The target is a FeoA family protein from Halobacteria, and the binder is a nanobody whose residues are numbered sequentially along the chain shown.

Target sequence: MGVTTSARRLSGVNAGQRVRIRTVPDDDVRAHLLRIGLLDGPVTCRSRISNGPVIVERNGTTVALGASVADRITVSSDAD

Starting nanobody: QVQLQESGGGLVQAGGSLRLSCAVSGSISSIKVMGWYRQAPGKQREFVASIFGDIAFAYRDSVKGRFTISRDNAKNTVYLQMNSLKPEDTAVYYCNAYGRRRGKGGRGYDYWGQGTQVTVSS

Everything reported here, structures and outcomes alike, is computed rather than measured: the rankings are in silico predictions of binding, drawn from a model's own assessment of the interface.

## Candidate 1: Phe57Leu

Taken on its own, Phe57Leu appears to disfavor binding in the model, by a clear margin, and the starting nanobody remains the incumbent. Residue 57 lies in CDR2. In the incumbent, the backbone of Phe57 pairs with the backbone of the target's Ala64, along one of the target's strands. With leucine in place, that pairing is replaced by one to Gly66 of the target, and the new side chain packs against Val29 and Val69. The leucine therefore gains greasy contacts yet still ranks lower. A possible reason is that the added hydrophobic packing does not make up for the lost pairing with Ala64.

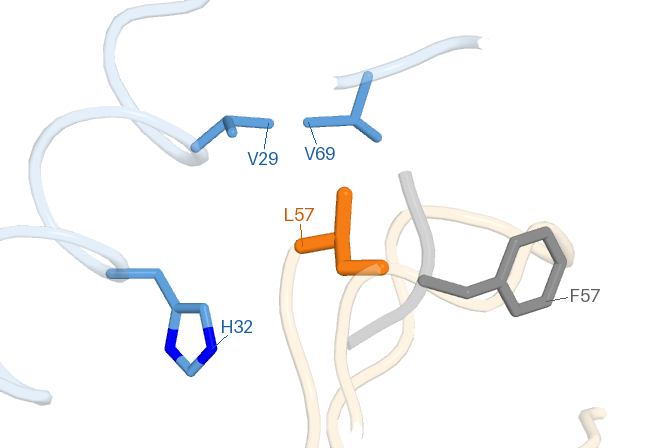
Close-up of Phe57Leu with the target's Val29, His32 and Val69, the old binder laid onto the new pose; the old side chain is gray, the new one orange and the target's residues blue. Only one of the repeated predictions is pictured each time, with dashes for its possible hydrogen bonds; a bond that most other predictions lack is treated as absent in the text.

## Candidate 2: Ser50Asn

Scoring of Ser50Asn against the target places it far below the incumbent in predicted binding, so serine stays at position 50. This CDR2 residue faces the target's helix, where the incumbent's Ser50 hydrogen-bonds to His32. Asparagine is also polar, but it is larger, and in the model it loses that hydrogen bond, keeping only marginal contact with His32 and Ile36. The disturbance reaches further: the binder's Phe47 no longer packs on Ile36 and Thr61, and its Tyr98 no longer packs on Ala31, while Ile55 gains a contact with Val29. The likely explanation is size, with the small serine suiting this spot better than a bulkier polar group.

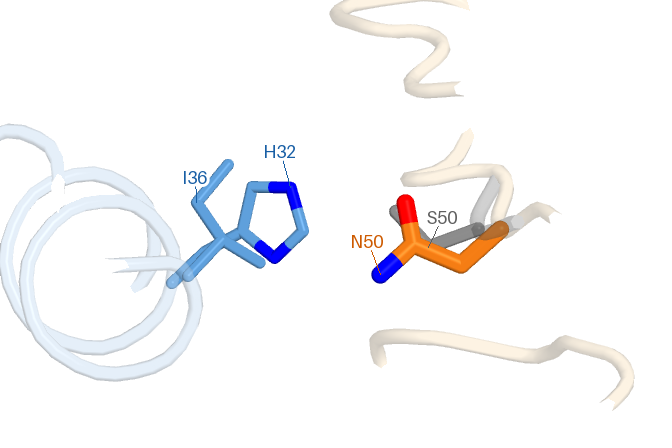
Close-up of Ser50Asn with the target's His32 and Ile36.

## Candidate 3: Lys32Tyr

The Lys32Tyr mutation compromises predicted affinity for the target, plainly though not drastically, and the incumbent is unchanged. Lys32 sits in CDR1, beside the target's Asp28, where it both packs and forms a salt bridge. Tyrosine keeps the packing on Asp28 but carries no charge, so the salt bridge disappears. The binder's Tyr98 also loses its packing on the target's Arg35. Loss of the favorable pairing between opposite charges probably accounts for at least part of the drop.

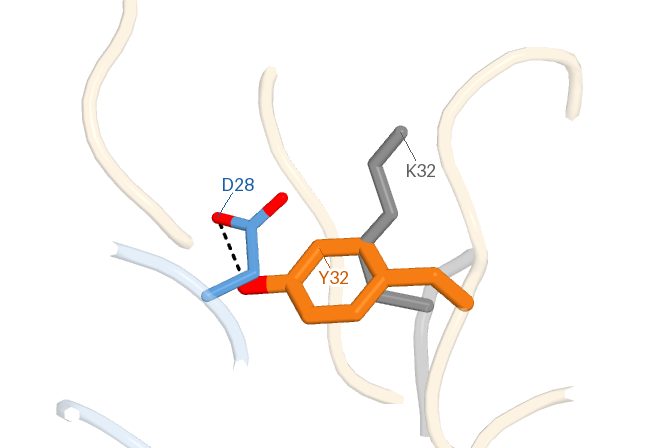
Close-up of Lys32Tyr beside the target's Asp28.

## Candidate 4: Ile55Tyr with Gly108Tyr

In our computational screen, Ile55Tyr and Gly108Tyr together are predicted to strengthen binding, and the double mutant becomes the new incumbent. Position 55 is in CDR2 and position 108 in CDR3. The backbone of residue 55 stays paired with that of the target's Gly66, although the packing that Ile55 made on Val69 is no longer seen. Gly108 has no steady contact with the target, whereas Tyr108 packs on Asp27, Asp28 and Ala31, and its side chain hydrogen-bonds to the backbone of Asp27. Elsewhere, the binder's Ser50 now packs on His32, and its Phe52 exchanges Asp28 for Leu33 and Val63. The new contacts at position 108 may well contribute, since glycine has no side chain to offer there, but the two mutations arrive together and neither can be given the credit.

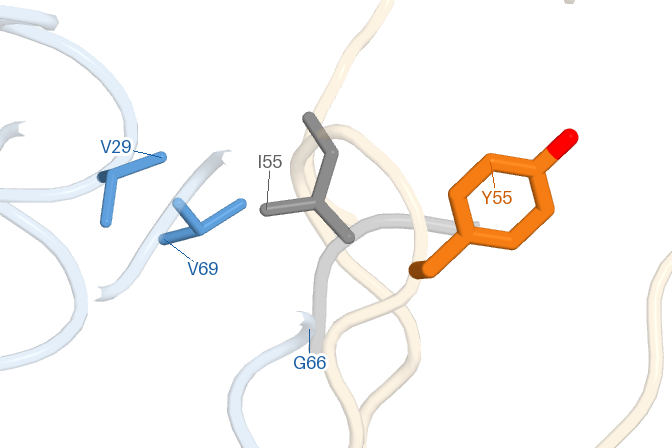
Close-up of Ile55Tyr with the target's Val29, Gly66 and Val69.

## Candidate 5: Ala56Val with Tyr59Ser

Taken together, Ala56Val and Tyr59Ser appear to disfavor binding strongly in the model, and neither is carried forward. Both residues belong to CDR2. Their direct contacts hardly change: residue 56 still packs on the target's Leu65, and the backbone of residue 59 still pairs with that of Thr62. The differences lie nearby. The binder's Ser50 loses its packing on His32, and Phe52 gives up Leu33 and Val63 and returns to Asp28, while Tyr55 gains a contact with Val69. These shifts seem modest beside so large a predicted loss, so the contacts explain it only in part, and the pair does not reveal which mutation does the harm.

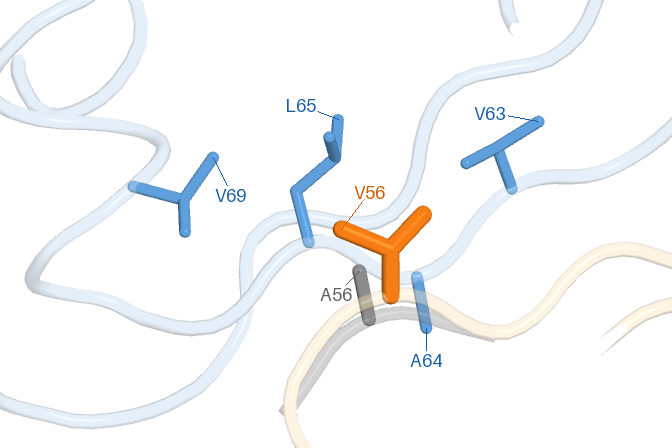
Close-up of Ala56Val with the target's Val63, Ala64, Leu65 and Val69.

## Candidate 6: Phe52Thr

Scoring of Phe52Thr against the target places it above the incumbent in predicted binding, and threonine is carried forward. In the incumbent, Phe52 in CDR2 spreads over the target's Val29, His32, Leu33, Val63 and Leu65. Threonine touches fewer residues: it packs on Asp28 and His32 and adds a hydrogen bond to His32. The binder's Tyr55 meanwhile gains packing on Val29 and Val69. Some contacts are lost, namely those of Phe47 with Thr61, Ala58 with Val63 and Tyr98 with Ala31. The improvement may reflect a small polar side chain suiting the polar pair of Asp28 and His32 better than a large greasy ring does.

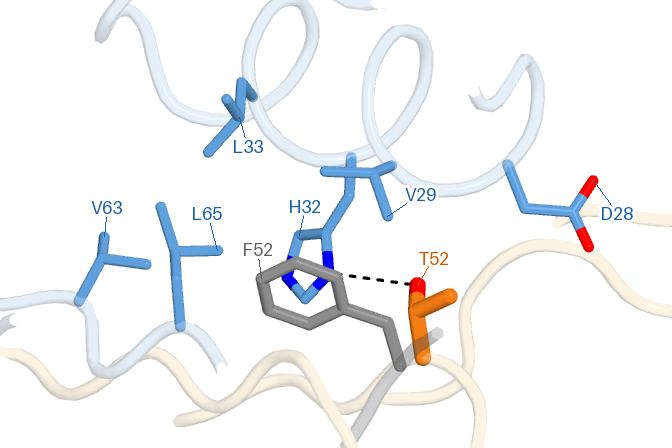
Close-up of Phe52Thr with the target's Asp28, Val29, His32, Leu33, Val63 and Leu65.

## Candidate 7: Lys32Tyr with Ala58Ser

The combination of Lys32Tyr and Ala58Ser spares predicted affinity for the target: it ranks about level with the incumbent, which is kept. Lys32 now packs on the target's Asp28 without a steady salt bridge, so tyrosine has less to lose here than in the original background. Tyr32 packs on Asp27, Asp28 and Ala31. In CDR2, Ala58 makes only slight contacts, whereas Ser58 packs on His32 and hydrogen-bonds to it. Against this, the binder's Ser50 loses its own packing on His32. The gains and losses may roughly cancel, but the separate effect of each mutation is unknown.

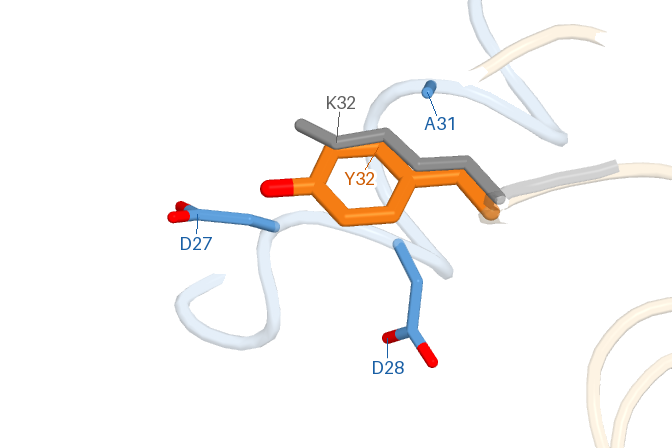
Close-up of Lys32Tyr with the target's Asp27, Asp28 and Ala31.

## Candidate 8: Ser50Asn with Tyr59Gln

In our computational screen, Ser50Asn and Tyr59Gln together are predicted to weaken binding severely, and the incumbent stands. Before the change, Ser50 hydrogen-bonds to the target's His32 and packs on it, while the backbone of Tyr59 pairs with that of Thr62. Afterwards the model does not settle on a reliable placement for the binder, so there are no new contacts to interpret. Asparagine at position 50 also ranks far lower when tried alone in the original background, which makes it a plausible contributor, though the part played by glutamine at 59 cannot be separated.

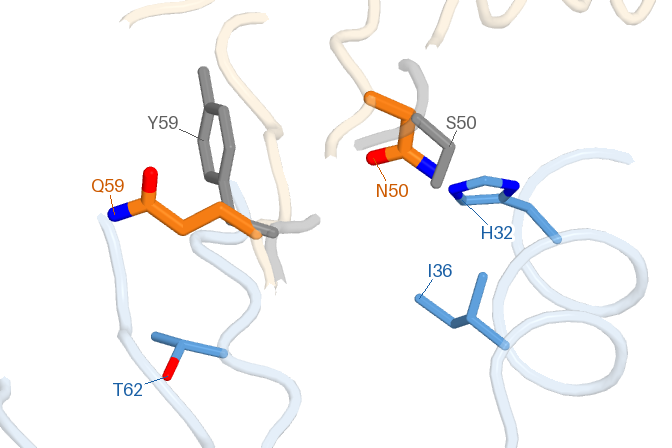
Close-up of Tyr59Gln and Ser50Asn with the target's His32, Ile36 and Thr62.

## Candidate 9: Lys32His with Tyr55Trp

Taken together, Lys32His and Tyr55Trp appear to disfavor binding by a wide margin in the model, and both are dropped. In the incumbent, Lys32 packs on the target's Asp28. Tyr55 packs on Val29 and Val69, and its backbone pairs with that of Gly66. The double mutant yields no dependable pose, so the contacts cannot say what fails. Tryptophan is larger than tyrosine, and histidine is shorter than lysine and less reliably charged, but assigning the loss to either one would be guesswork.

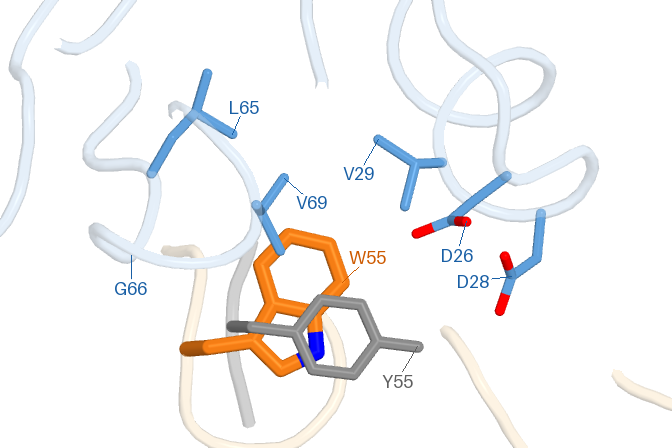
Close-up of Tyr55Trp with the target's Asp26, Asp28, Val29, Leu65, Gly66 and Val69.

## Candidate 10: Tyr98Arg

Scoring of Tyr98Arg against the target places it far below the incumbent in predicted binding, so tyrosine is retained. Tyr98, in CDR3, packs on the target's Arg35. Arginine puts a second positive charge close to that residue, and repulsion between like charges is the probable cause of the drop. The binder's Thr52 also loses its contacts with Asp28 and His32, including the hydrogen bond. Several gains fail to compensate: Lys32 forms a salt bridge with Asp26, Phe47 packs on Thr61, and Ala58 packs on Val63.

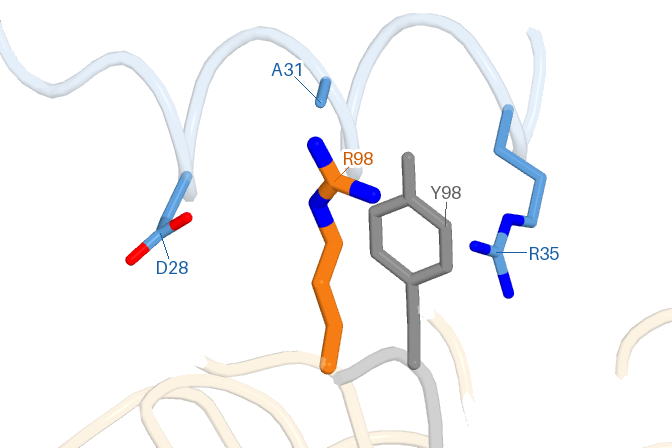
Close-up of Tyr98Arg with the target's Asp28, Ala31 and Arg35.

## Candidate 11: Ala56Tyr with Tyr98Lys

The combination of Ala56Tyr and Tyr98Lys severely compromises predicted affinity for the target, and the incumbent is unchanged. Ala56 makes only light contact with the target's His32, Ala64 and Leu65, while Tyr98 packs on Arg35. With both residues replaced, the model offers no trustworthy pose. Lysine, like the arginine tried before it, brings a positive charge toward Arg35, which may again be unfavorable. The bulky tyrosine at position 56 could also matter, and this pair cannot tell the two apart.

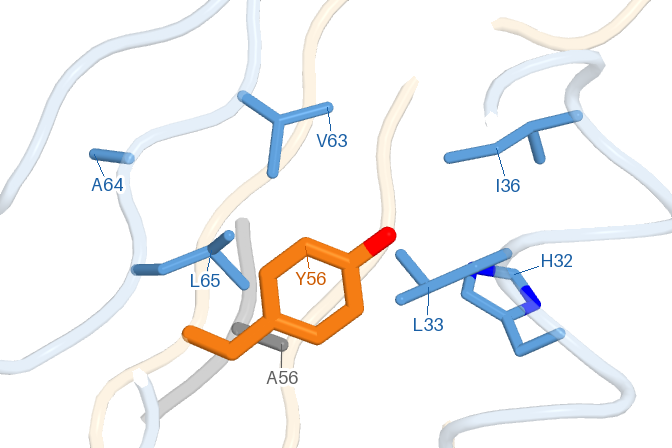
Close-up of Ala56Tyr with the target's His32, Leu33, Ile36, Val63, Ala64 and Leu65.

## Candidate 12: Tyr55Trp with Phe57Ile

In our computational screen, Tyr55Trp and Phe57Ile together are predicted to weaken binding greatly, and neither is kept. This time the pose can be read. Trp55 still packs on the target's Val29 and Val69, adds His32 and Leu65, and keeps its backbone pairing with Gly66. Ile57 likewise keeps its backbone pairing with Ala64. The losses fall on the binder's neighboring residues: Ser50 no longer packs on His32, and Thr52 loses both its packing on Asp28 and its hydrogen bond to His32. Phe47 and Ala58 gain contacts with Thr61 and Val63. One reading is that the larger tryptophan takes over space near His32 at the expense of the small polar residues, though Phe57Ile may share the blame.

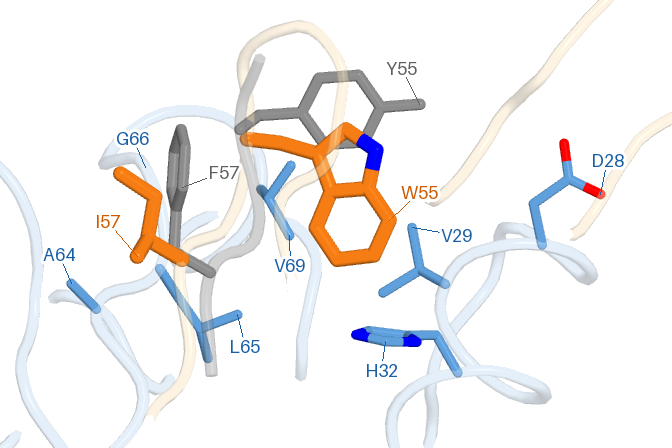
Close-up of Tyr55Trp and Phe57Ile with the target's Asp28, Val29, His32, Ala64, Leu65, Gly66 and Val69.

## Candidate 13: Tyr55Arg

Taken on its own, Tyr55Arg appears to be binding-neutral in the model, and the incumbent, with Tyr55, is kept. Arginine preserves the backbone pairing with the target's Gly66 and the packing on Val69 but gives up Val29. In return, it packs on Asp26 and forms salt bridges with Asp26 and Asp28. The binder's Ala58 also gains packing on Val63. It seems that the new charge pairing offsets the lost aromatic packing without improving on it.

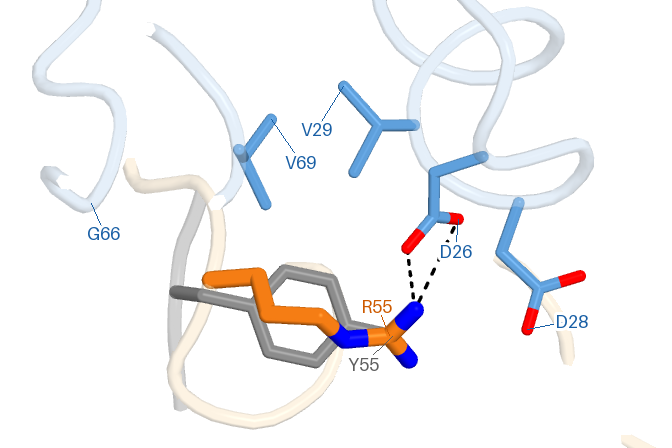
Close-up of Tyr55Arg with the target's Asp26, Asp28, Val29, Gly66 and Val69.

## Candidate 14: Ser50Thr with Thr52His

Scoring of Ser50Thr and Thr52His together against the target places them far below the incumbent in predicted binding, and both are set aside. The residues they replace share the target's His32: Ser50 and Thr52 each pack on it and hydrogen-bond to it, and Thr52 also packs on Asp28. No reliable pose emerges for the double mutant. Both new side chains are larger than the old ones, which may be poorly tolerated here, but the relative weight of the two changes remains open.

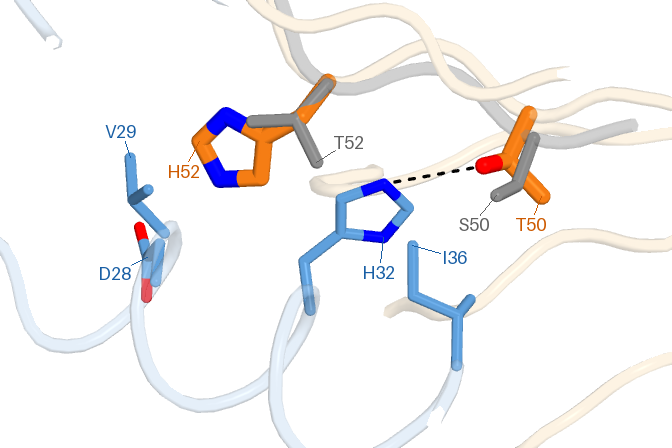
Close-up of Thr52His and Ser50Thr with the target's Asp28, Val29, His32 and Ile36.

## Candidate 15: Ser50Lys

The Ser50Lys mutation severely compromises predicted affinity for the target, and serine remains in place. Ser50 both packs on the target's His32 and hydrogen-bonds to it. Lysine replaces this small neutral side chain with a long, positively charged one, and the model then finds no pose it can support. The size and charge of lysine are the likely obstacles, although without a dependable structure this stays an inference.

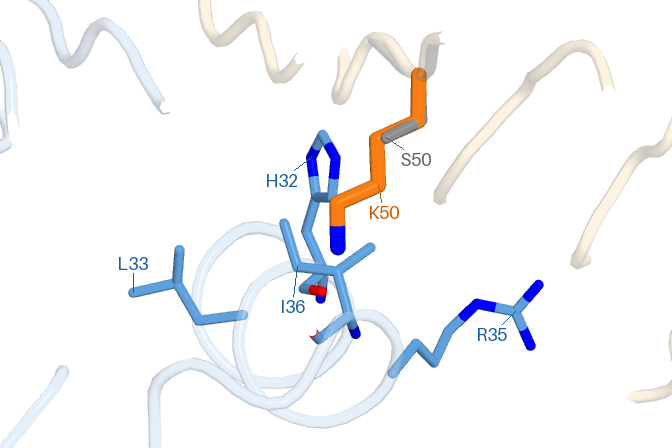
Close-up of Ser50Lys, laid onto the earlier design's pose, with the target's His32, Leu33, Arg35 and Ile36.

## Candidate 16: Asn96Ala

In our computational screen, Asn96Ala is predicted to weaken binding, by a plain rather than a large margin, and asparagine stays. Asn96, in CDR3, hydrogen-bonds to the target's Arg35. Alanine has no polar side-chain group with which to replace that bond, and it makes no steady contact with the target. The binder gains packing elsewhere, from Val33 on Asp28, Phe47 on Thr61 and Thr52 on Val29, but this does not rescue the ranking. The missing hydrogen bond is the simplest explanation.

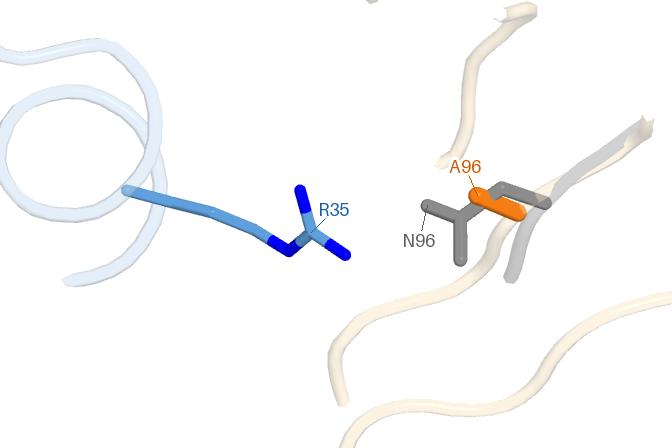
Close-up of Asn96Ala beside the target's Arg35.

## The final design

The last incumbent is the best design overall. It carries Phe52Thr, Ile55Tyr and Gly108Tyr, and is predicted to bind far better than the starting nanobody.

Final nanobody: QVQLQESGGGLVQAGGSLRLSCAVSGSISSIKVMGWYRQAPGKQREFVASITGDYAFAYRDSVKGRFTISRDNAKNTVYLQMNSLKPEDTAVYYCNAYGRRRGKGGRYYDYWGQGTQVTVSS

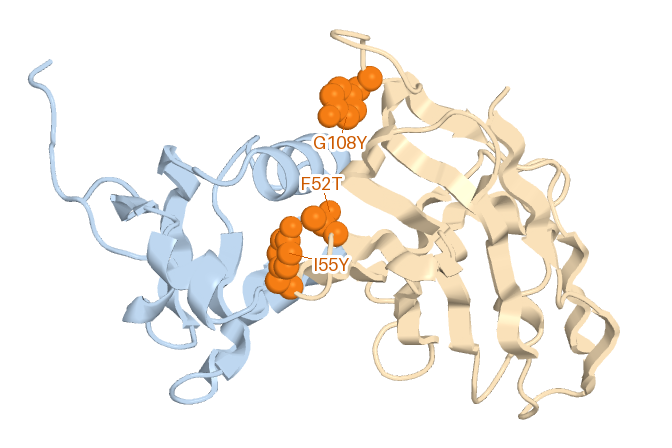
The whole final complex, with the target in pale blue, the binder in pale orange and the side chains that differ from the start shown as orange spheres.

## What this target wants from a binder

The predictions favor small, polar side chains opposite the target's His32. Ser50 is the clearest case: asparagine and lysine each rank far lower alone, and threonine does so alongside Thr52His. At position 52, threonine outranks phenylalanine; histidine fares badly, but only in that same pair.

Position 55 favors tyrosine, which packs on Val29 and Val69 while its backbone pairs with Gly66. Arginine is a comparable alternative that draws on Asp26 and Asp28. Tryptophan is best avoided, though both of its poor results come with a second mutation.

Around Arg35, the predictions favor aromatic Tyr98 and polar Asn96, and the binder's Asp110 supplies a salt bridge in the final model. Positive charge at position 98 is the thing to avoid: arginine ranks far lower alone, and lysine does so in a pair. Near Asp28, lysine at position 32 beats tyrosine in the original background, yet tyrosine paired with Ala58Ser is about as good later on.

Backbone pairing by residues 57 and 59 with Ala64 and Thr62 recurs in the readable poses, but keeping it is not enough. Phe57 is preferred to leucine, while isoleucine at 57, and every change at 56 and 59, is tested only in losing pairs. Tyr108 arrives in a winning pair, but its contacts are not among the steady ones in the final model, so its own value remains uncertain.